# A minibinder for a DUF29 domain-containing protein from Microcystis

Target: METNLYEQDYYLWLEKTISLLENRQFSELDLENLIEEIKDMSRRERQKLESLLTKLLEHLLKLTYWQSKRDYNKNKWRREILNFRIQIKRIISNKKDGTYNTNLASYLTEILEQCYEDACHLFVEGYGIDKRLLSATPMGAIDQILDENWFPEFLGED

Starting binder: HSRRFSDEAQAELDAVVEELLELLREIREVRKRMEAAGDEDDDEDEAELFSLFFELHGALEEFAELLRAAIEAAEAEEEQ

The two are predicted to dock like this:
């Protein structure tokens, strides 16, 4: 069994950190290691958000740019988009009032450009669309992308 | 390691330390609740724990920045 202190002795690690902070013994905190280990404890969920956001963006690109398939598929793509939005919102919403958790919403904004680039790559390579036809920047801010009542305007095929 | 910081730096550090402590104590309570439940699946506890770890990460980053700034300011005053 090979786990670090933060995984094996979680309770002890937590109590040590609380004690050091209560006593203001900052020099005994290994902040760099602590920050990395706490970040690692959320790695799976971060990766899930990245995957969901990339898939959502890919489907918004389909609605926007894939005119030849849109009439047949738009209801299916809209249902998939709503499902991705539901899954993302379930992760980032505060339980008490349904507002977005500030740190998680900020994280989505942080990764948006990279997720958009990945979505464009998947869309171009998967369906043969000319990359130069796609907007260089995401279609909107996170709030708009997650808005259940918003869908992009349909752009003509070139 | 008794380091003297300005009143403003000390106040900022005290505030973020209290935020860290609040988050850590909430994490402790959620973990105890999950351990007492044994193998019972409770998606609300897991989601709460994830949110708390994400918030803790951000608060730790803020604390590290404030501490670094306070140390640098104290060292600059010693040069004067």
């Amino acid at each position: 069994m090979e786990t670090n202190l933060y995984e094996q002795d979680y309770y002890l690690w937590l109590e040590k950190t609380i004690s050091l902070l209560e006593n203001r013994q900052f020099s005994e905190l290994d902040l760099e290691n602590l920050i990395e280990e706490i970040k690692d404890m959320s790695r799976r969920e971060r990766q899930k958000l990245e995957s969901l956001l990339t898939k959502l963006l890919e489907h918004l690109l389909k609605l926007t740019y894939w005119q030849s398939k849109r009439d047949y598929n738009k209801n299916k793509w809209r249902r998939e988009i709503l499902n991705f939005r539901i899954q993302i919102k379930r992760i980032i919403s505060n339980k008490k009032d349904g507002t977005y958790n500030t740190n998680l919403a900020s994280y989505l904004t942080e990764i948006l450009e990279q997720c958009y680039e990945d979505a464009c790559h998947l869309f171009v390579e998967g369906y043969g669309i000319d990359k130069r036809l796609l907007s260089a920047t995401p279609m909107g801010a996170i709030d708009q992308i997650l808005d259940e009542n918003w869908f992009p305007e349909f752009l003509g095929e070139d | 390691h008794s380091r003297r910081f300005s009143d403003e730096a000390q106040a900022e550090l005290d505030a973020v330390v209290e935020e860290l402590l609040e988050l850590l104590r909430e994490i402790r309570e959620v973990r105890k609740r999950m351990e007492a439940a044994g193998d019972e699946d409770d998606d609300e506890d897991e989601a709460e724990l994830f949110s708390l770890f994400f918030e803790l990460h951000g608060a730790l980053e803020e604390f590290a920045e404030l501490l670094r700034a306070a140390i640098e300011a104290a060292e600059a005053e010693e040069e004067q």

All structures and effects on binding described here come from computation, and none has been measured.

## The helix 2 aromatics and their neighbours

The first mutant carries R25->E, F54->M and F63->R. In the parent, meaning the best binder so far, R25 forms a salt bridge with target E22, F54 packs against target R46, N103, L104 and Y107, and F63 lies on target F26 and L31. Predicted binding is essentially unchanged, so the parent stays. E25 faces a like charge and R63 has no stable partner, but M54 keeps most of the old packing. New contacts elsewhere, including binder L13 on target F26, may offset the losses.

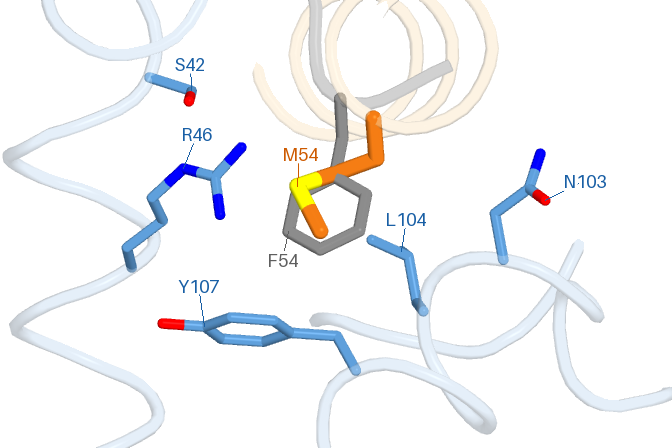
F54->M beside target R46, N103, L104 and Y107, with the old side chain gray, the new one orange and the target's residues blue. Throughout, dashed lines are the polar contacts of just the one model drawn; the description keeps to bonds found in a majority of the models.

Next come V17->T, F53->Y and H57->E. Binder V17 touches target R24 and F26, F53 rests on target Y10, I38 and M41, and H57 contacts target K39 while hydrogen-bonding to R46. The prediction hardly moves. T17 shifts to target L21, Y53 keeps the ring's partners, and E57 forms a salt bridge with R46, so each site seems to find an equivalent interaction.

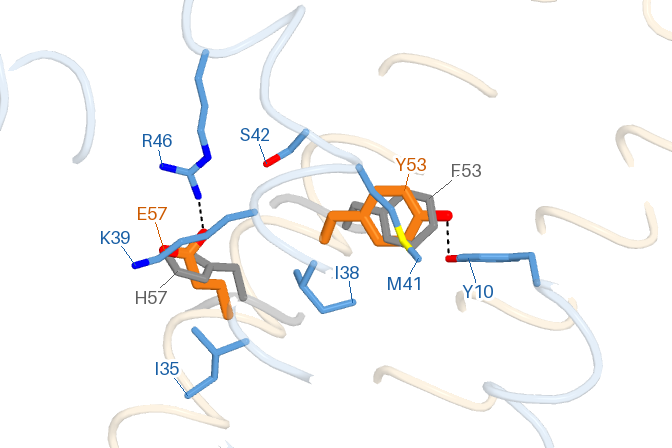
F53->Y and H57->E with target Y10, I38, K39, M41 and R46.

V17->T is then paired with E61->R, which replaces a residue lying against target I35. Again there is no appreciable predicted effect. T17 contacts target L21 and R24, and R61 still covers I35, probably because arginine, like glutamate, has an aliphatic stem to lay on it.

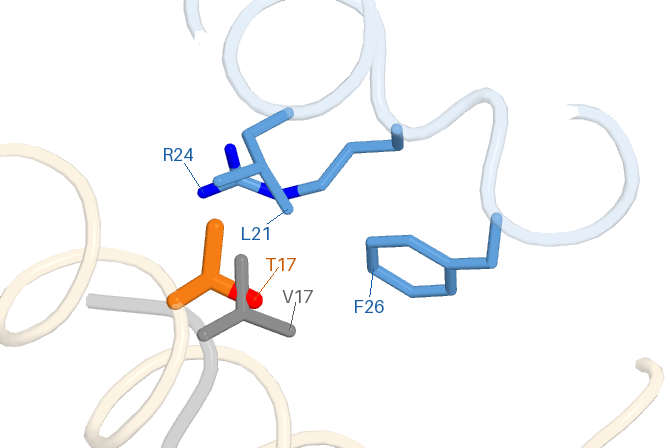
V17->T near target L21, R24 and F26.

## The salt bridges and the surface around target I91

D14->N, R28->N and F63->T alter both helices. Binder D14 pairs with target R24, R28 pairs with target E15 and packs on L14 and I18, and F63 covers target F26 and L31. The mutant is predicted to impair binding severely, and no reliable complex emerges. Asparagine cannot form either salt bridge, a plausible cause given that an earlier mutant tolerates losing F63.

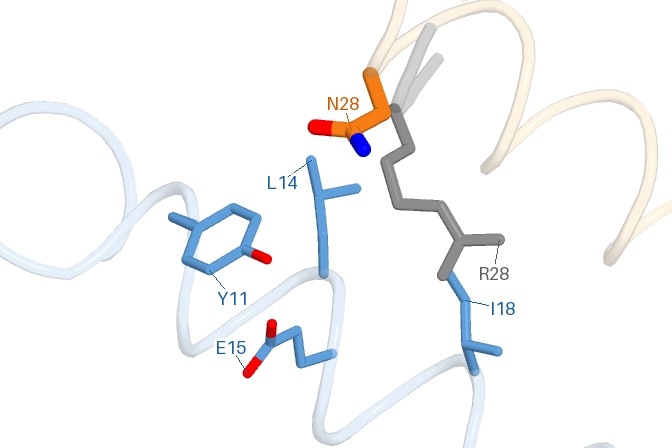
R28->N with target L14, E15 and I18.

F50->H accompanies F63->M, again at the target's F26 patch. Binder F50 sits among target S42, E45, I91 and L104. Predicted binding falls sharply, leaving the binder's placement uncertain. A smaller, more polar ring may serve I91 and L104 poorly, although the two effects cannot be separated.

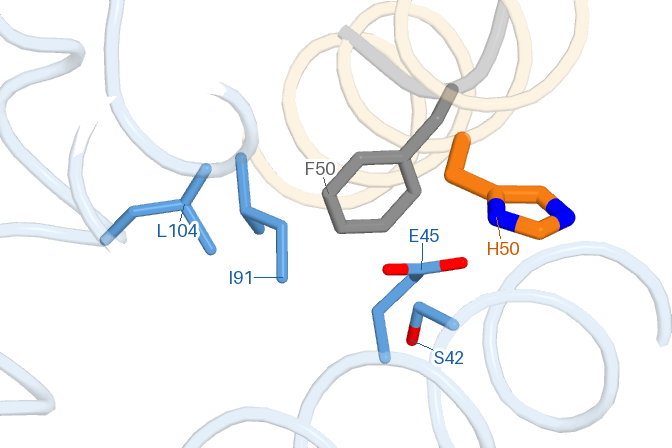
F50->H among target S42, E45, I91 and L104.

Another mutant combines V17->R, E55->Q and E61->M. Binder V17 packs on target R24 and F26, E55 grazes target N101 and N103, and E61 touches target I35. A large loss of binding is predicted, with no trustworthy pose. Unlike threonine, arginine at 17 would bring bulk and positive charge close to R24, which may be the trouble.

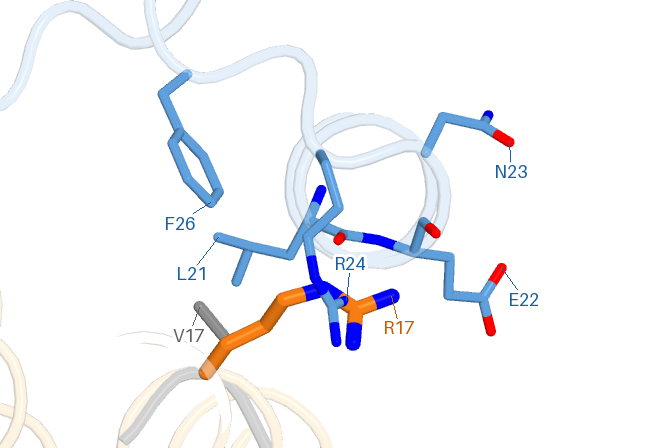
V17->R, laid onto the parent's pose, near target L21, R24 and F26.

F50->Q replaces the ring against target I91 and L104, while E61->D and A64->V change residues that respectively pack on target I35 and brush L31 and I35. These are predicted to impair binding greatly, and the model cannot settle on a complex. Both polar replacements of F50 thus occur in much weaker predicted binders, suggesting a need for a hydrophobic group there.

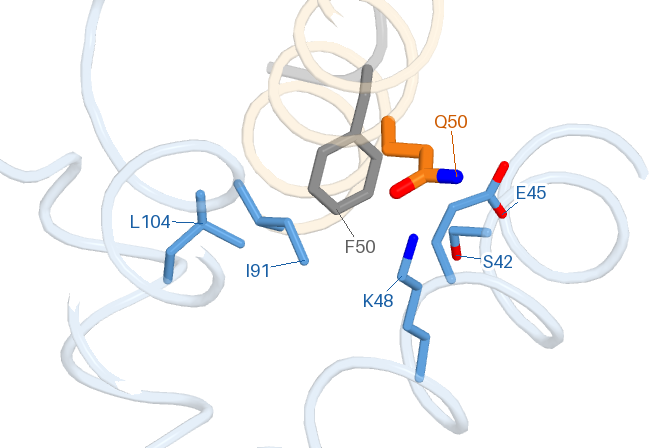
F50->Q with target S42, E45, I91 and L104.

F54->D and L56->D put carboxylates where the binder packs against the target's L104 and Y107 region and against I38. The pair is predicted to impair binding. The pose shifts, D54 only skims target N94 and K95, D56 has no lasting contact, and binder F50 loses target S42 and L104. The cost of stripping water from short, charged side chains probably disfavours the original fit.

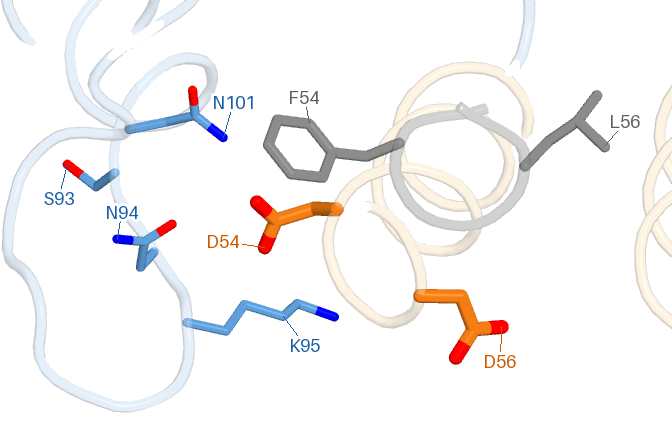
F54->D and L56->D near target N94 and K95, with the old binder laid onto the new pose.

D14->G and R25->H change the binder's partners for target R24 and E22, and E61->D shortens the residue on target I35. Binding is predicted to be far weaker, and no convincing arrangement is found. Since the E22 bridge was lost earlier without net harm, likelier causes are the missing D14 charge, glycine's poor helix propensity or the shorter reach at 61.

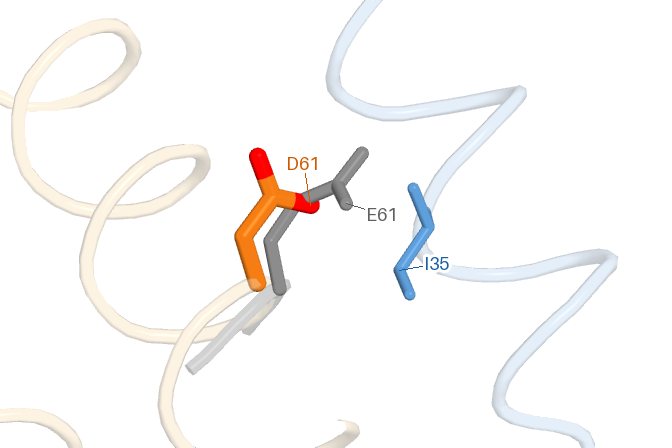
E61->D beside target I35, laid onto the parent's pose.

## The target's F26 patch and the hydrophobic centre

Binder F63 and L67 both touch target F26, and F63 also reaches L31. F63->M with L67->V is predicted to impair binding substantially. M63 keeps only F26, and V67 makes no consistent contact. Thinning both contacts at once may leave this patch too poorly covered.

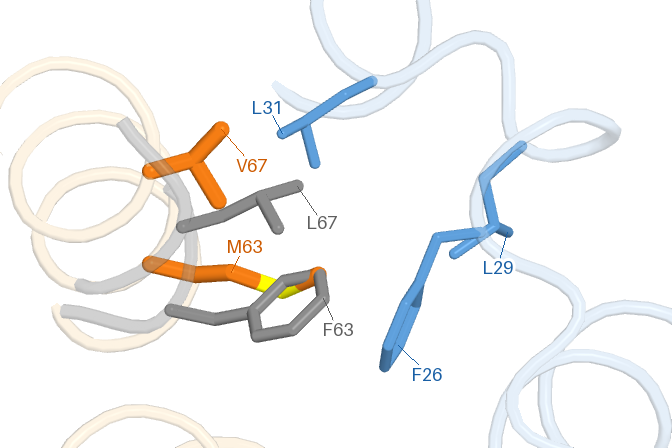
F63->M and L67->V with target F26, L29 and L31.

The same residues over target F26 next undergo F63->Y and L67->G. The computed result is again a steep decline, this time without a dependable pose. Tyrosine preserves the ring, so suspicion falls on glycine, which offers no side chain and can loosen a helix.

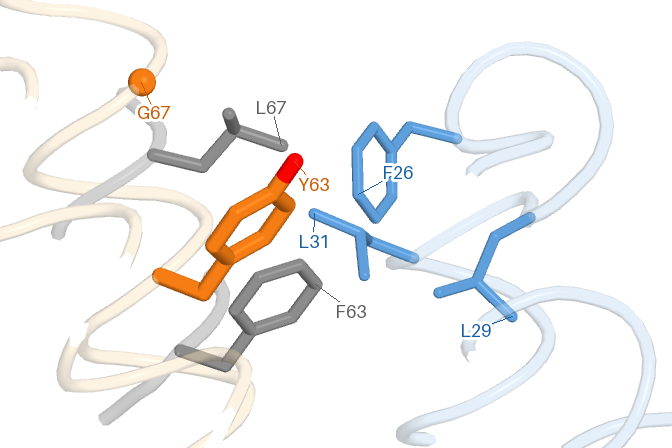
F63->Y and L67->G beside target F26, L29 and L31.

S51->Y, L60->R and A64->L all add bulk. Binder S51 hydrogen-bonds to target N101, L60 nestles against target L34, I35 and I38, and A64 lightly touches target L31 and I35. Predicted binding deteriorates drastically, and the complex is unresolved. A charge against that nonpolar cluster is a likely liability, though crowding at 51 or 64 could contribute.

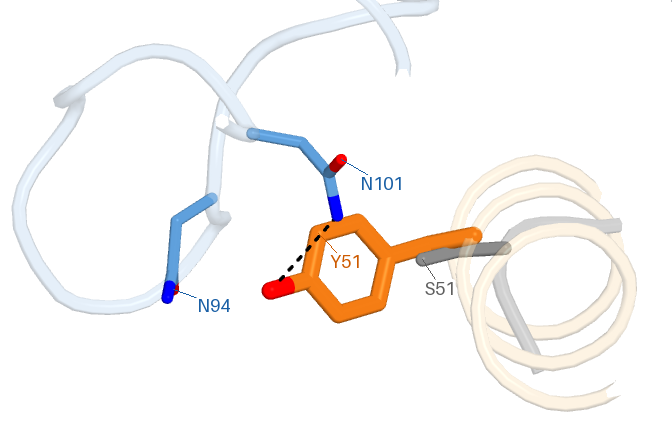
S51->Y near target N94 and N101.

L24->T comes with E48->Y and A64->E. Binder L24 packs against target W13, L14, T17 and I18, whereas E48 has no regular partner and A64 is at the fringe of target L31 and I35. This mutant is also predicted to impair binding heavily and yields no credible pose. Threonine may underfill the leucine's site, and E64 would bring charge near nonpolar residues.

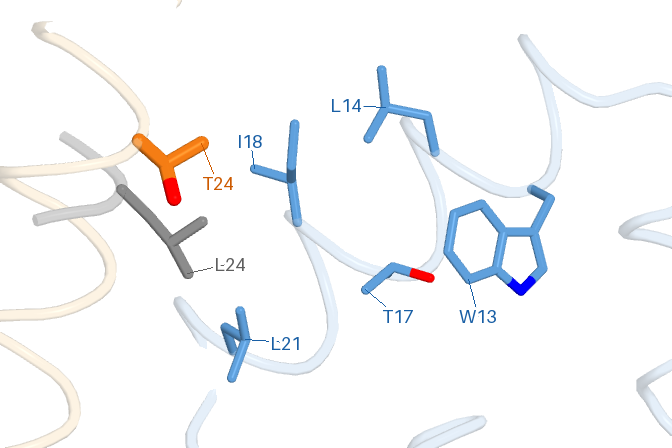
L24->T with target W13, L14, T17 and I18.

I27->V, F54->Y and L67->M modify the binder's contacts with target L14, the L104 and Y107 region, and F26, respectively. They leave predicted binding about level. V27 and M67 keep their partners, while Y54 retains target N103 and hydrogen-bonds to E110, perhaps compensating for lost packing. Methionine apparently supplies the reach at 67 that valine and glycine lack.

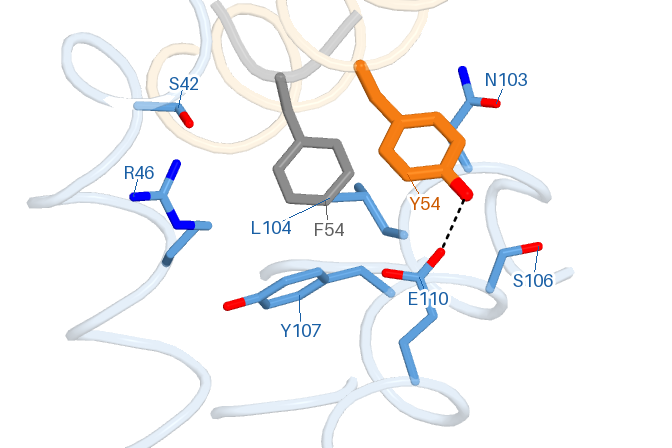
F54->Y among target N103, L104, Y107 and E110.

## The rim near target R24 and K95

D14->E lengthens the binder's partner for target R24, and E44->Q neutralizes a residue resting on target K95. The computation shows little difference. E14 preserves the salt bridge, consistent with charge mattering more than length, while Q44 scarcely reaches K95.

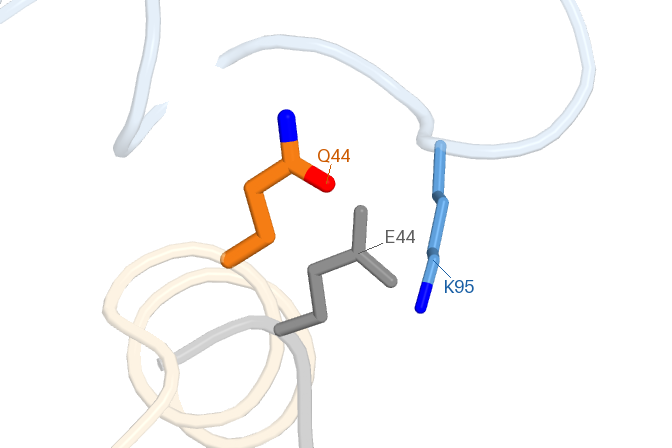
E44->Q beside target K95.

E18->M and E44->K replace the binder's other salt bridge partner for target R24 and its contact with K95. Predicted binding holds steady. Neither new side chain engages the target persistently, so both original contacts look dispensable.

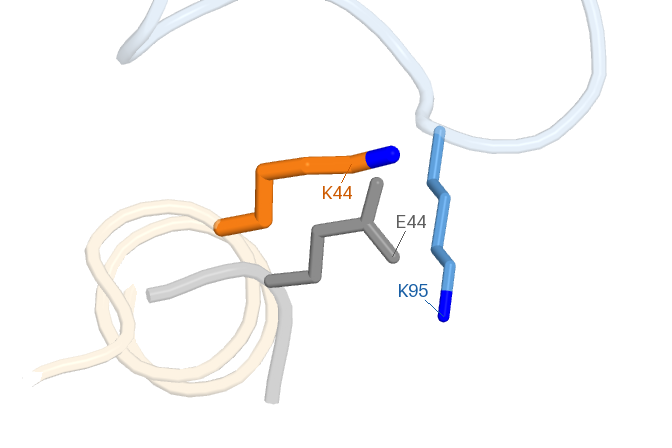
E44->K near target K95.

V17->T and F53->Y return alongside L67->Y, at the binder's contacts with target R24 and F26, with Y10, I38 and M41, and with F26, respectively. No meaningful change is predicted, and the starting binder remains the parent. T17 touches target L21, R24 and F26, Y53 moves to target M41 and S42, and Y67 stays on F26, again suggesting that a large side chain suffices there.

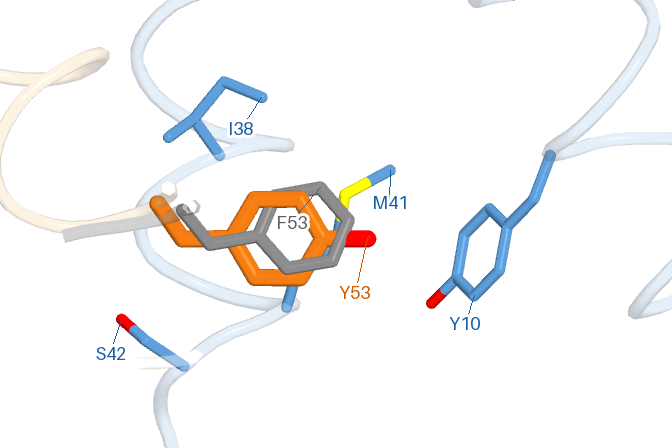
F53->Y with target Y10, I38, M41 and S42.

## The target's S93 loop and basic residues

S51->Q replaces the binder's hydrogen-bond partner for target N101, and E61->R changes the residue on target I35. This mutant is predicted to improve binding and becomes the parent. Q51 hydrogen-bonds to the backbone of target I91 and S93 and packs on L104, R61 keeps I35, and binder E48 pairs with target K95. E61->R and the E48 bridge appeared together earlier without a gain, so glutamine's longer reach is the likelier explanation, though it is never tested alone.

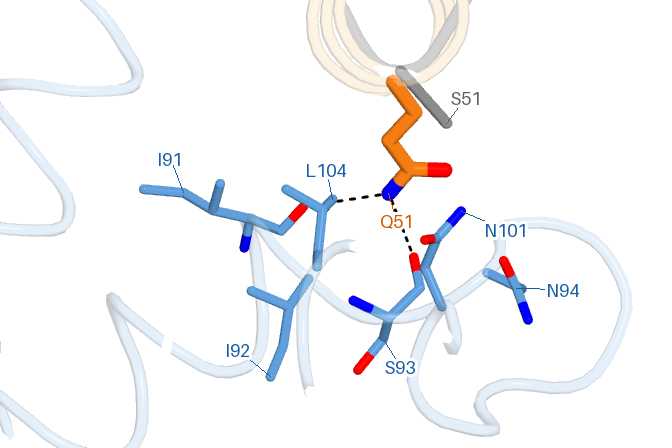
S51->Q with target I91, S93, N101 and L104.

The new parent receives R31->K, A47->I and H57->E. Here binder R31 packs on target Y10 and Y11, A47 just brushes target R90, and H57 contacts target I35 and K39. The combination is predicted to improve binding further and is kept. K31 retains Y10, I47 packs against target R90 and I91, and E57 forms a salt bridge with target R46 while still touching K39. The added hydrophobic contact and the charge pair may both help, although H57->E brought no net gain in its earlier combination.

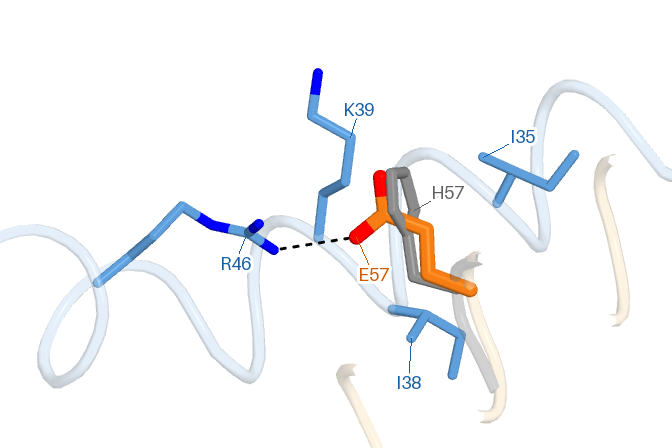
H57->E with target I35, K39 and R46.

## The whole interface

The best design carries R31->K, A47->I, S51->Q, H57->E and E61->R. It has a confidently modelled interface and is predicted to bind far better than the starting binder.

Final binder: HSRRFSDEAQAELDAVVEELLELLREIREVKKRMEAAGDEDDDEDEIELFQLFFELEGALREFAELLRAAIEAAEAEEEQ

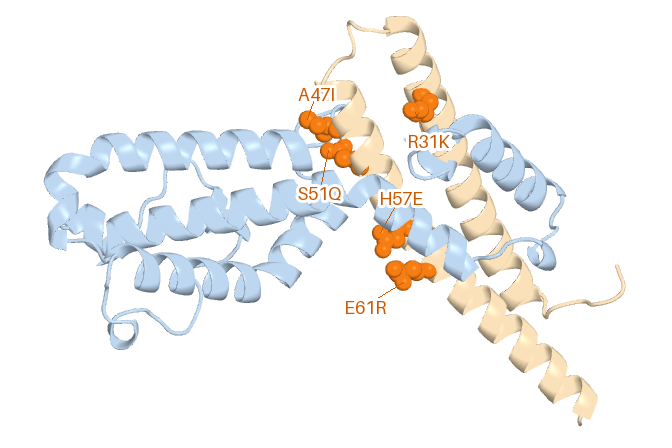
The final complex, with the target pale blue, the binder pale orange and the side chains that differ from the start as orange spheres.

The predictions favor a hydrophobic core of binder L24, F50, L56 and L60, with an aromatic ring at 53 and a large, uncharged residue at 54. Target F26 is best covered by a long or aromatic side chain at 67, while position 63 can vary in at least one setting. Around this core, the favored pattern is an acid at 14 for target R24, arginine at 28 for E15, isoleucine at 47 for R90 and I91, glutamine at 51 for the backbone of I91 and S93, and glutamate at 57 for R46. Valine or threonine suits 17, and glutamate or arginine suits 61.

The predictions disfavor polar or charged replacements in the core, glycine at helical contacts, arginine at 17, aspartate at 61, short residues at 67 and anything larger than alanine at 64. Because every mutant combines substitutions, each of these preferences is an inference.